A binder for this site on the DUF7738 domain-containing protein from Tenacibaculum faces a problem of mixed chemistry. The target's strands and loops present serines, asparagines and tyrosines alongside hydrophobic and charged side chains, so covering the nonpolar surface also means taking water away from polar groups.

The target sequence is: MFTIFKKKKQKYFIINCNTDSILVNGTPLTFPTDFENLVEIFGKPSRTINSSSEYVIWDDYGVSSSLKDDNKIVSINVYQNINASEYVPKKPYTGTLFFEEEDITFNEFSKIGLGKIAIHRLGSENETRFGFSLGINNDYKA

The starting minibinder, of 63 residues, is: MIKLKVGDAVELEDEEGNKYELIRISEDFYMFSEILDTGQMQKSIVSVENFNSDKYKVIKRVK

Predicted complex (target, then binder):
């Protein structure tokens, strides 16, 4: 057994977004989606929290999501800054976010989205920014 | 005014009938999400001090 050559998997990923697609380390992510599809991408969540919704948290990737009453999952949150809270992942996302081949990981924006997919900054002008969310575009009209 | 302990959540409704979940995630911050027919959007993290509670009424408390 070659234990000295085995390293823990890096706890980040590259996210490539276009108008109507999201790739996470090359794997497609669509919304709405089932929980099983998120497990395929991120692995088993480290924990869940029952609130008015069920919250699912991947602590090592800085990712969370939620669902209510067995509805489909329509977004994920990706946290770049961490507060001590049970609802917030324990480690921040340290990967790279691209939109149409532009690195927007640290860009200021409120919302980016032209089609079925939208990217929002988490936080507001008067608040500490915490990261971004990826999900359905609520304003999309086909 | 919404009184909410850290870790607790409420459902809110605005004047237009839109529904939201508000979770107090720390002494200083809420997580605020719109509840849709298709699921729940996690839209923002907002400060407790700056949250405009006058726009909303509590329609459900989560224990």
């Amino acid at each position: 057994m070659f234990t000295i050559f085995k390293k823990k998997k890096q706890k980040y990923f590259i996210i490539n977004c276009n108008t109507d697609s999201i790739l996470v380390n090359g794997t497609p992510l669509t919304f709405p989606t089932d929980f099983e599809n998120l497990v395929e991408i991120f692995g088993k969540p480290s924990r869940t929290i029952n609130s008015s919704s069920e919250y699912v948290i991947w602590d090592d990737y800085g990712v969370s999501s939620s669902l209510k009453d067995d509805n489909k999952i329509v977004s994920i949150n990706v946290y770049q800054n961490i507060n001590a809270s049970e609802y917030v992942p324990k480690k921040p996302y340290t990967g790279t976010l691209f939109f149409e081949e532009e690195d927007i990981t640290f860009n200021e924006f409120s919302k980016i989205g032209l089609g079925k997919i939208a990217i929002h900054r988490l936080g507001s002008e008067n608040e500490t920014r915490f990261g971004f969310s990826l999900g359905i575009n609520n304003d999309y009209k086909a | 005014m919404i009184k909410l302990k850290v870790g607790d959540a409420v459902e809110l409704e605005d004047e237009e009938g839109n529904k939201y979940e508000l979770i107090r995630i720390s002494e200083d911050f809420y997580m605020f999400s719109e509840i849709l027919d298709t699921g729940q959007m996690q839209k923002s993290i907002v400060s407790v001090e700056n949250f405009n509670s006058d726009k909303y009424k509590v329609i459900k408390r989560v224990k």

All structures and effects described here are unverified predictions from a structural model, not measurements. Each design is an edit of the best binder so far, called the reference, and is compared with it. The starting binder is the first reference.

For Gln40Ala, the predicted outcome is a loss of affinity. Gln40, on the binder's fourth strand, hydrogen-bonds to target Ser53 and Tyr55. Alanine cannot make these bonds, which probably explains the loss, although the variant has no reliable pose to inspect.

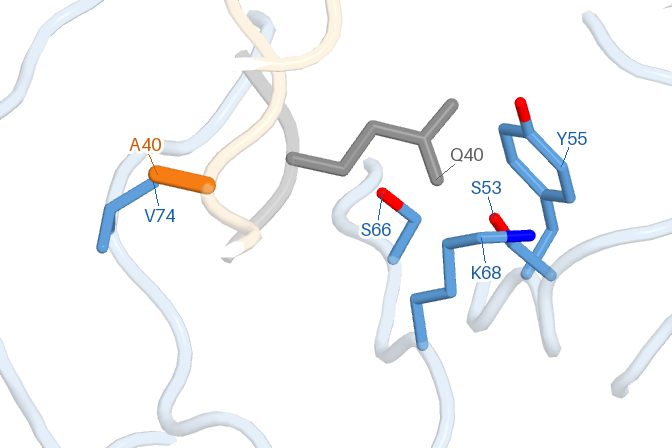
Gln40Ala is shown with the old side chain in gray, the new one in orange, and target residues including Ser53 and Tyr55 in blue. Throughout, dashed lines are the polar contacts of just the one model drawn; only those that persist from model to model count as bonds in the text.

The binder with Gln42Ile is predicted to be far weaker than the reference. Gln42, on the same strand, lies against target Asn77 and hydrogen-bonds to it. The variant cannot be placed with confidence, plausibly because isoleucine offers the asparagine no polar partner.

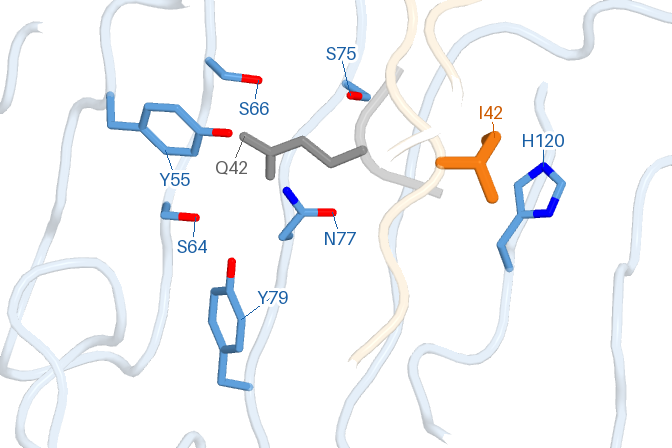
Gln42Ile is shown near target Asn77, Tyr79 and His120.

Assessed against the target, the Ile23His variant is expected to bind about as strongly as the reference, which is retained. Ile23, on the binder's second strand, rests against target Tyr55 and Tyr87. Histidine instead meets target Ser51 in a different pose, so a similar outcome need not mean a similar interface.

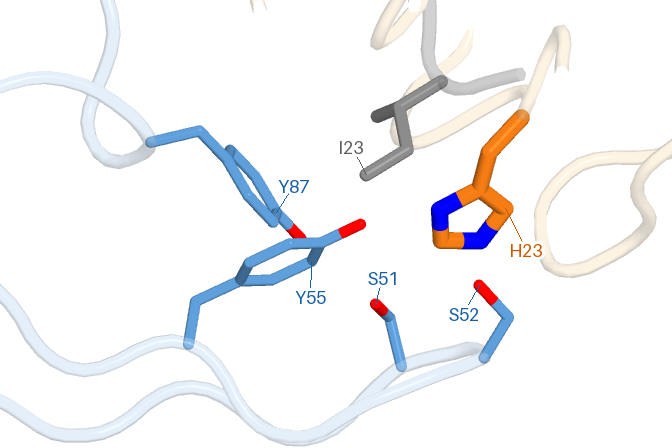
Ile23His is shown with target Ser51, Ser52, Tyr55 and Tyr87.

In this model, Thr38Trp appears to leave the binder better at binding. Thr38, in a binder loop, only grazes target Asn71, Lys72 and Val74, whereas tryptophan packs against target Val74 and Asn138. The larger ring may reach surface that threonine cannot. Elsewhere, binder Met31 and Ile45 gain packing with target Tyr79 and Leu122 respectively, while binder Glu21 loses its packing with target Tyr55. This design becomes the reference.

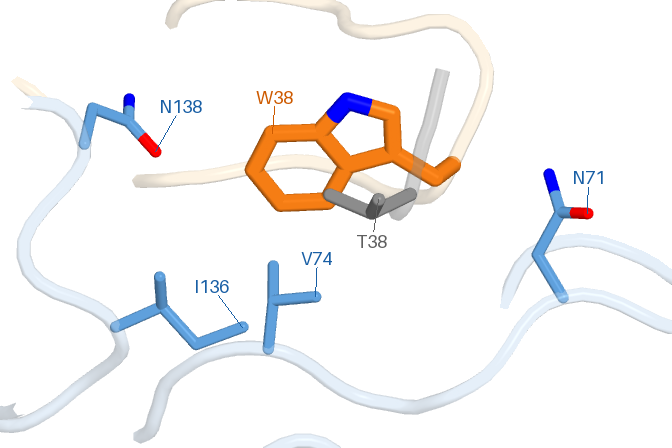
Thr38Trp is shown with target Asn71, Val74, Ile136 and Asn138.

For Glu21Gln, the prediction is a large loss of affinity. Glu21, on the binder's second strand, hydrogen-bonds to target Ser51, Ser52 and Tyr55, and to the Ser52 backbone. Glutamine is similar in size but yields no dependable pose, suggesting that this cluster of donors prefers a charged carboxylate to a neutral amide.

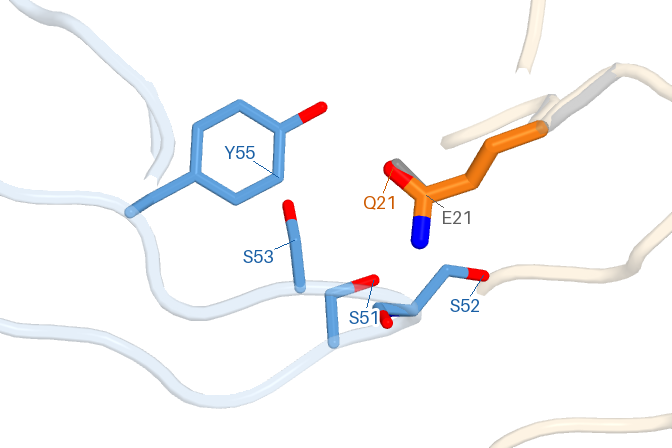
Glu21Gln is laid onto the earlier design's pose, beside target Ser51, Ser52 and Tyr55.

The binder with Ile25Ser is predicted to be stronger than the reference, and the edit is carried forward. Ile25, on the binder's second strand, contacts target Ala84 and hydrogen-bonds through its backbone to target Ser85. Serine gives up the packing but keeps a backbone link to Ser85. Binder Glu21, Leu36 and Gln40 gain contacts with target Tyr55, Asn138 and Ser75 respectively, while binder Met31 and Ile45 lose some packing. The smaller side chain may let the whole binder settle differently.

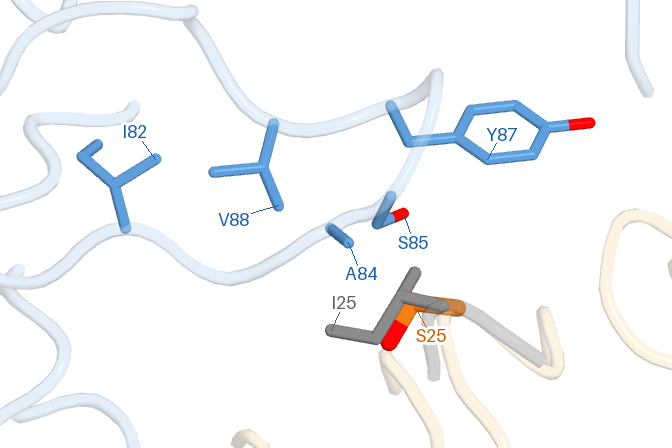
Ile25Ser is shown near target Ala84, Ser85 and Tyr87.

The Ala9Tyr variant is computed to bind much less strongly than the reference. Ala9, on the binder's first strand, makes only glancing contact with target Ser51. Tyrosine might crowd that target loop, but with no trustworthy pose the contacts do not establish a cause.

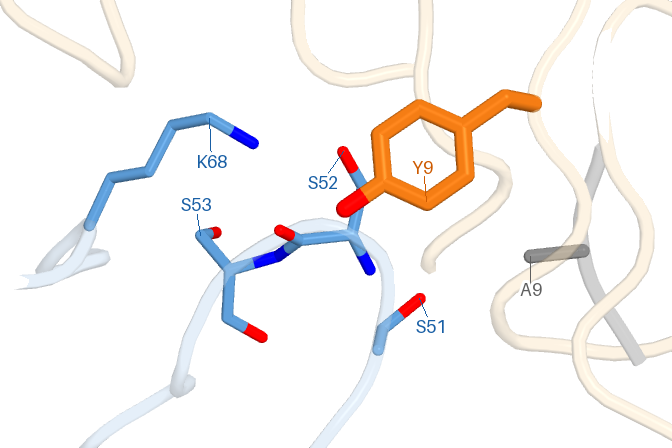
Ala9Tyr is laid onto the earlier design's pose, near target Ser51, Ser52 and Lys68.

Modelled on the current reference, Gln42Ile appears to leave the binder far worse at binding. Here the glutamine hydrogen-bonds to target Asn77 and Tyr79, touches Leu122, and bonds through its backbone to Ser133. Isoleucine sits against target Asn77 and Leu122 but makes none of those bonds. Other contacts also shift, yet both tests of this edit suggest that packing cannot replace the amide.

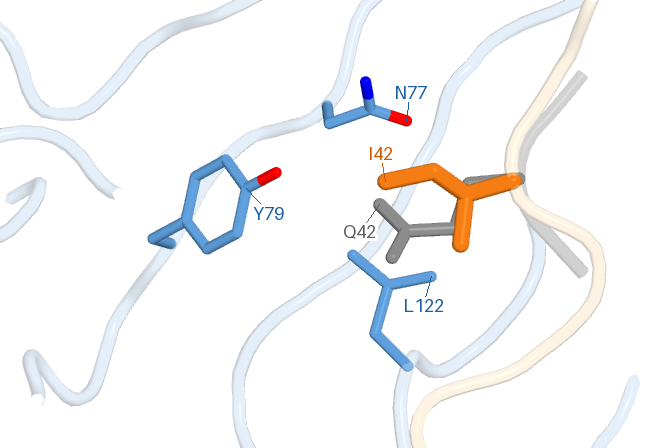
Gln42Ile is shown with target Asn77, Tyr79 and Leu122.

For Gly39Leu, the predicted outcome is a steep fall in affinity. Gly39, on the binder's fourth strand, just brushes target Asn71, Lys72 and Val74. The variant finds no convincing placement. Leucine may lack room, or the backbone beside the loop may need glycine's flexibility.

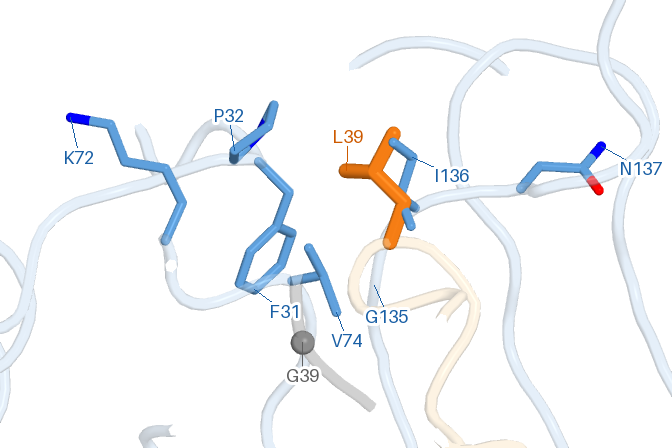
Gly39Leu is laid onto the earlier design's pose, near target Lys72, Val74 and Ile136.

The binder with Trp38Asp is expected to be far weaker than the reference, and its pose is uncertain. In this reference the loop tryptophan only skims target Asn71, Lys72, Val74 and Ile136, so lost contacts hardly account for the size of the effect. A charge beside the target's valine and isoleucine may be costly.

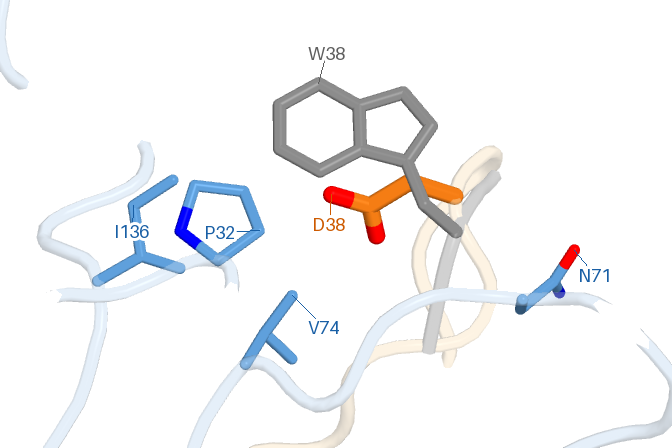
Trp38Asp is laid onto the earlier design's pose, near target Asn71, Val74 and Ile136.

The Ser25Trp variant is predicted to bind much less strongly than the reference. Binder Ser25 contributes a backbone hydrogen bond to target Ser85, while tryptophan gives no well-defined complex. Serine ranks above both isoleucine and tryptophan, which is consistent with limited space here.

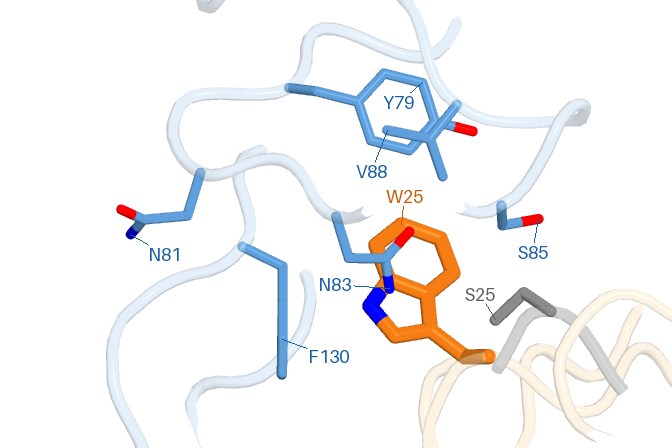
Ser25Trp is shown near target Tyr79, Asn83, Ser85 and Val88.

In this model, Ile23Val appears to leave binding no better or worse, and it is not kept. The shorter valine retains isoleucine's contact with target Tyr87 but not with Tyr55. Together with the histidine result, this suggests a fairly tolerant position.

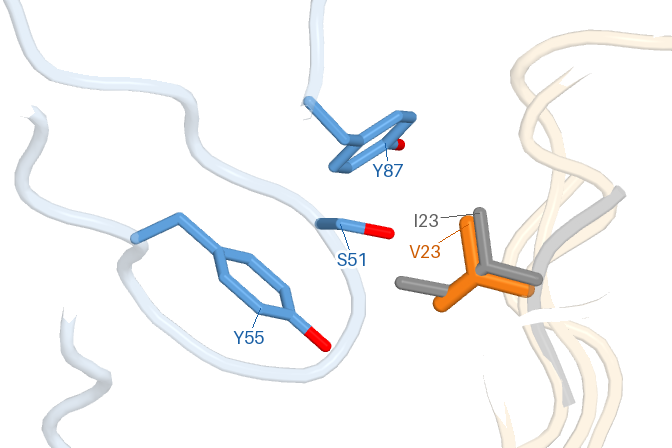
Ile23Val is shown with target Ser51, Tyr55 and Tyr87.

For Ile45Tyr, the computed outcome is a large loss of affinity. Ile45, on the binder's fourth strand, nestles against target Leu122 and Phe130. No reliable pose emerges for tyrosine, whose length and hydroxyl may suit this hydrophobic patch poorly.

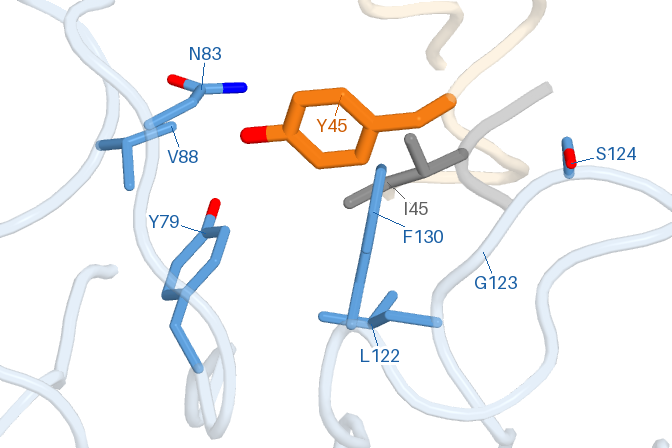
Ile45Tyr is shown near target Tyr79, Leu122 and Phe130.

The binder with Met41Phe is predicted to be stronger than the reference and replaces it. Met41, on the binder's fourth strand, contacts target Ser75, Gly135 and Ile136. Phenylalanine keeps these and adds target Ala118, His120, Ser133 and Leu134. The flat, rigid ring probably covers this face of the target's strands more fully than the flexible methionine.

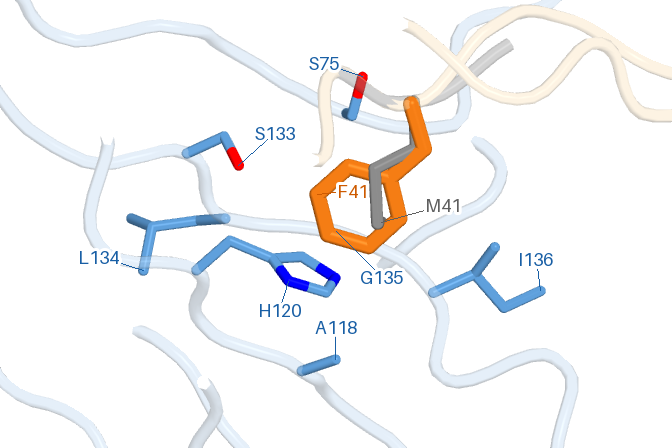
Met41Phe is shown among target Ser75, Ala118, His120 and Ser133 through Ile136.

The Gly7Asp variant is expected to bind about as strongly as the reference and is not adopted. Gly7, on the binder's first strand, makes a backbone hydrogen bond to target Tyr87. Aspartate instead bonds to target Ser85 and the backbone of Glu86. These gains may be offset by the like charge of that glutamate and by loss of the bond between binder Ser25 and target Ser85.

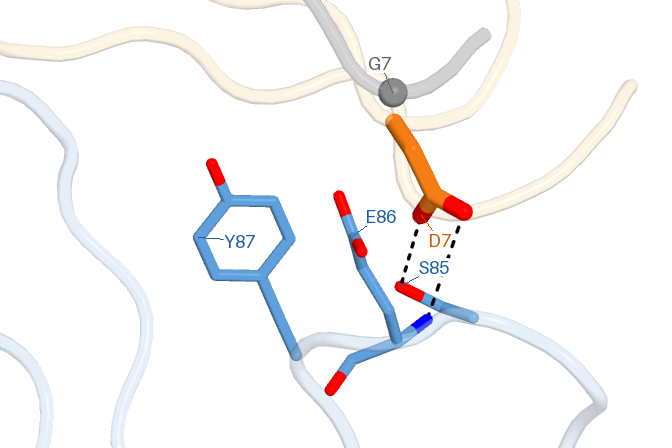
Gly7Asp is shown with target Ser85, Glu86 and Tyr87.

In this model, Lys43Pro appears to leave the binder far worse at binding. Lys43, on the binder's fourth strand, leans on target His120, whereas proline touches target Tyr55 and makes a backbone bond to Asn77. Binder Gln40 and Phe41 both trade contacts with target Ser75 for others. Proline lacks a backbone NH and restricts the chain, so it may distort this strand.

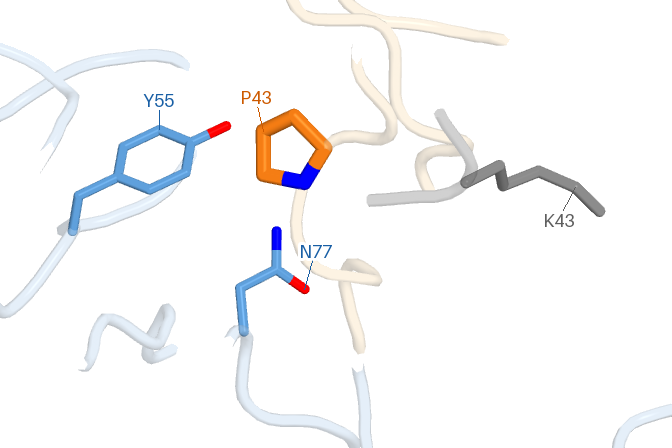
Lys43Pro is shown near target Tyr55 and Asn77, with the old binder laid onto the new pose.

For Glu21His, the predicted outcome is a large loss of affinity, with no credible pose. Histidine is unlikely to reproduce the glutamate's hydrogen bonds to target Ser51, Ser52 and Tyr55. As with glutamine, removal of the carboxylate is the probable cause.

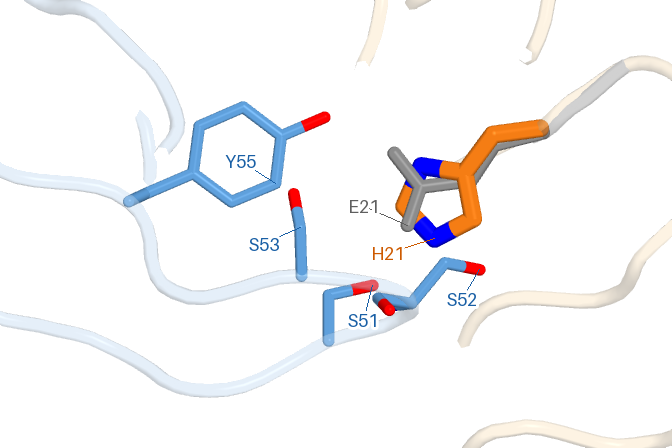
Glu21His is laid onto the earlier design's pose, beside target Ser51, Ser52 and Tyr55.

The best design of the series combines Thr38Trp, Ile25Ser and Met41Phe. It ranks far above the starting binder in predicted binding, and its interface is modelled with confidence.

Its sequence is: MIKLKVGDAVELEDEEGNKYELIRSSEDFYMFSEILDWGQFQKSIVSVENFNSDKYKVIKRVK

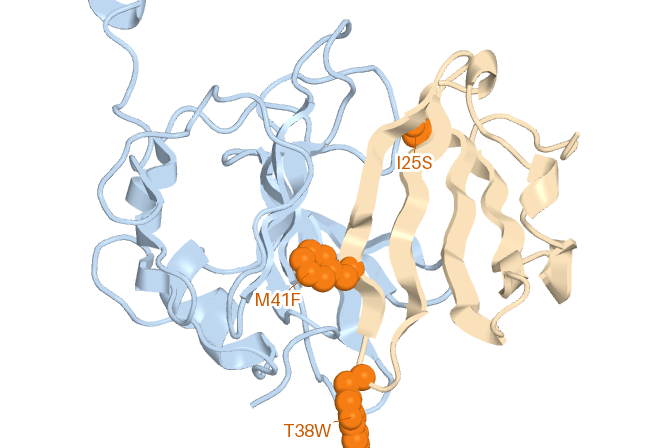
The final complex is shown with the target in pale blue, the binder in pale orange, and the side chains that differ from the start as orange spheres.

Against this target, the predictions favor matched polar groups with well-fitted hydrophobic packing beside them. The polar side of the interface rests on binder Glu21, whose carboxylate meets target Ser51, Ser52 and Tyr55, on binder Gln40 facing target Ser53 and Tyr55, and on binder Gln42 facing target Asn77 and Tyr79. For packing, the favored binder residues are phenylalanine at 41, tryptophan at 38, and isoleucine at 45 against target Leu122 and Phe130. Binder position 23 tolerates valine or histidine, and position 7 aspartate, without predicted gain.

The predictions favor keeping binder positions 9, 25 and 39 small. They argue against removing the carboxylate at 21 or the amides at 40 and 42, and against aspartate at 38, proline at 43 and tyrosine at 45.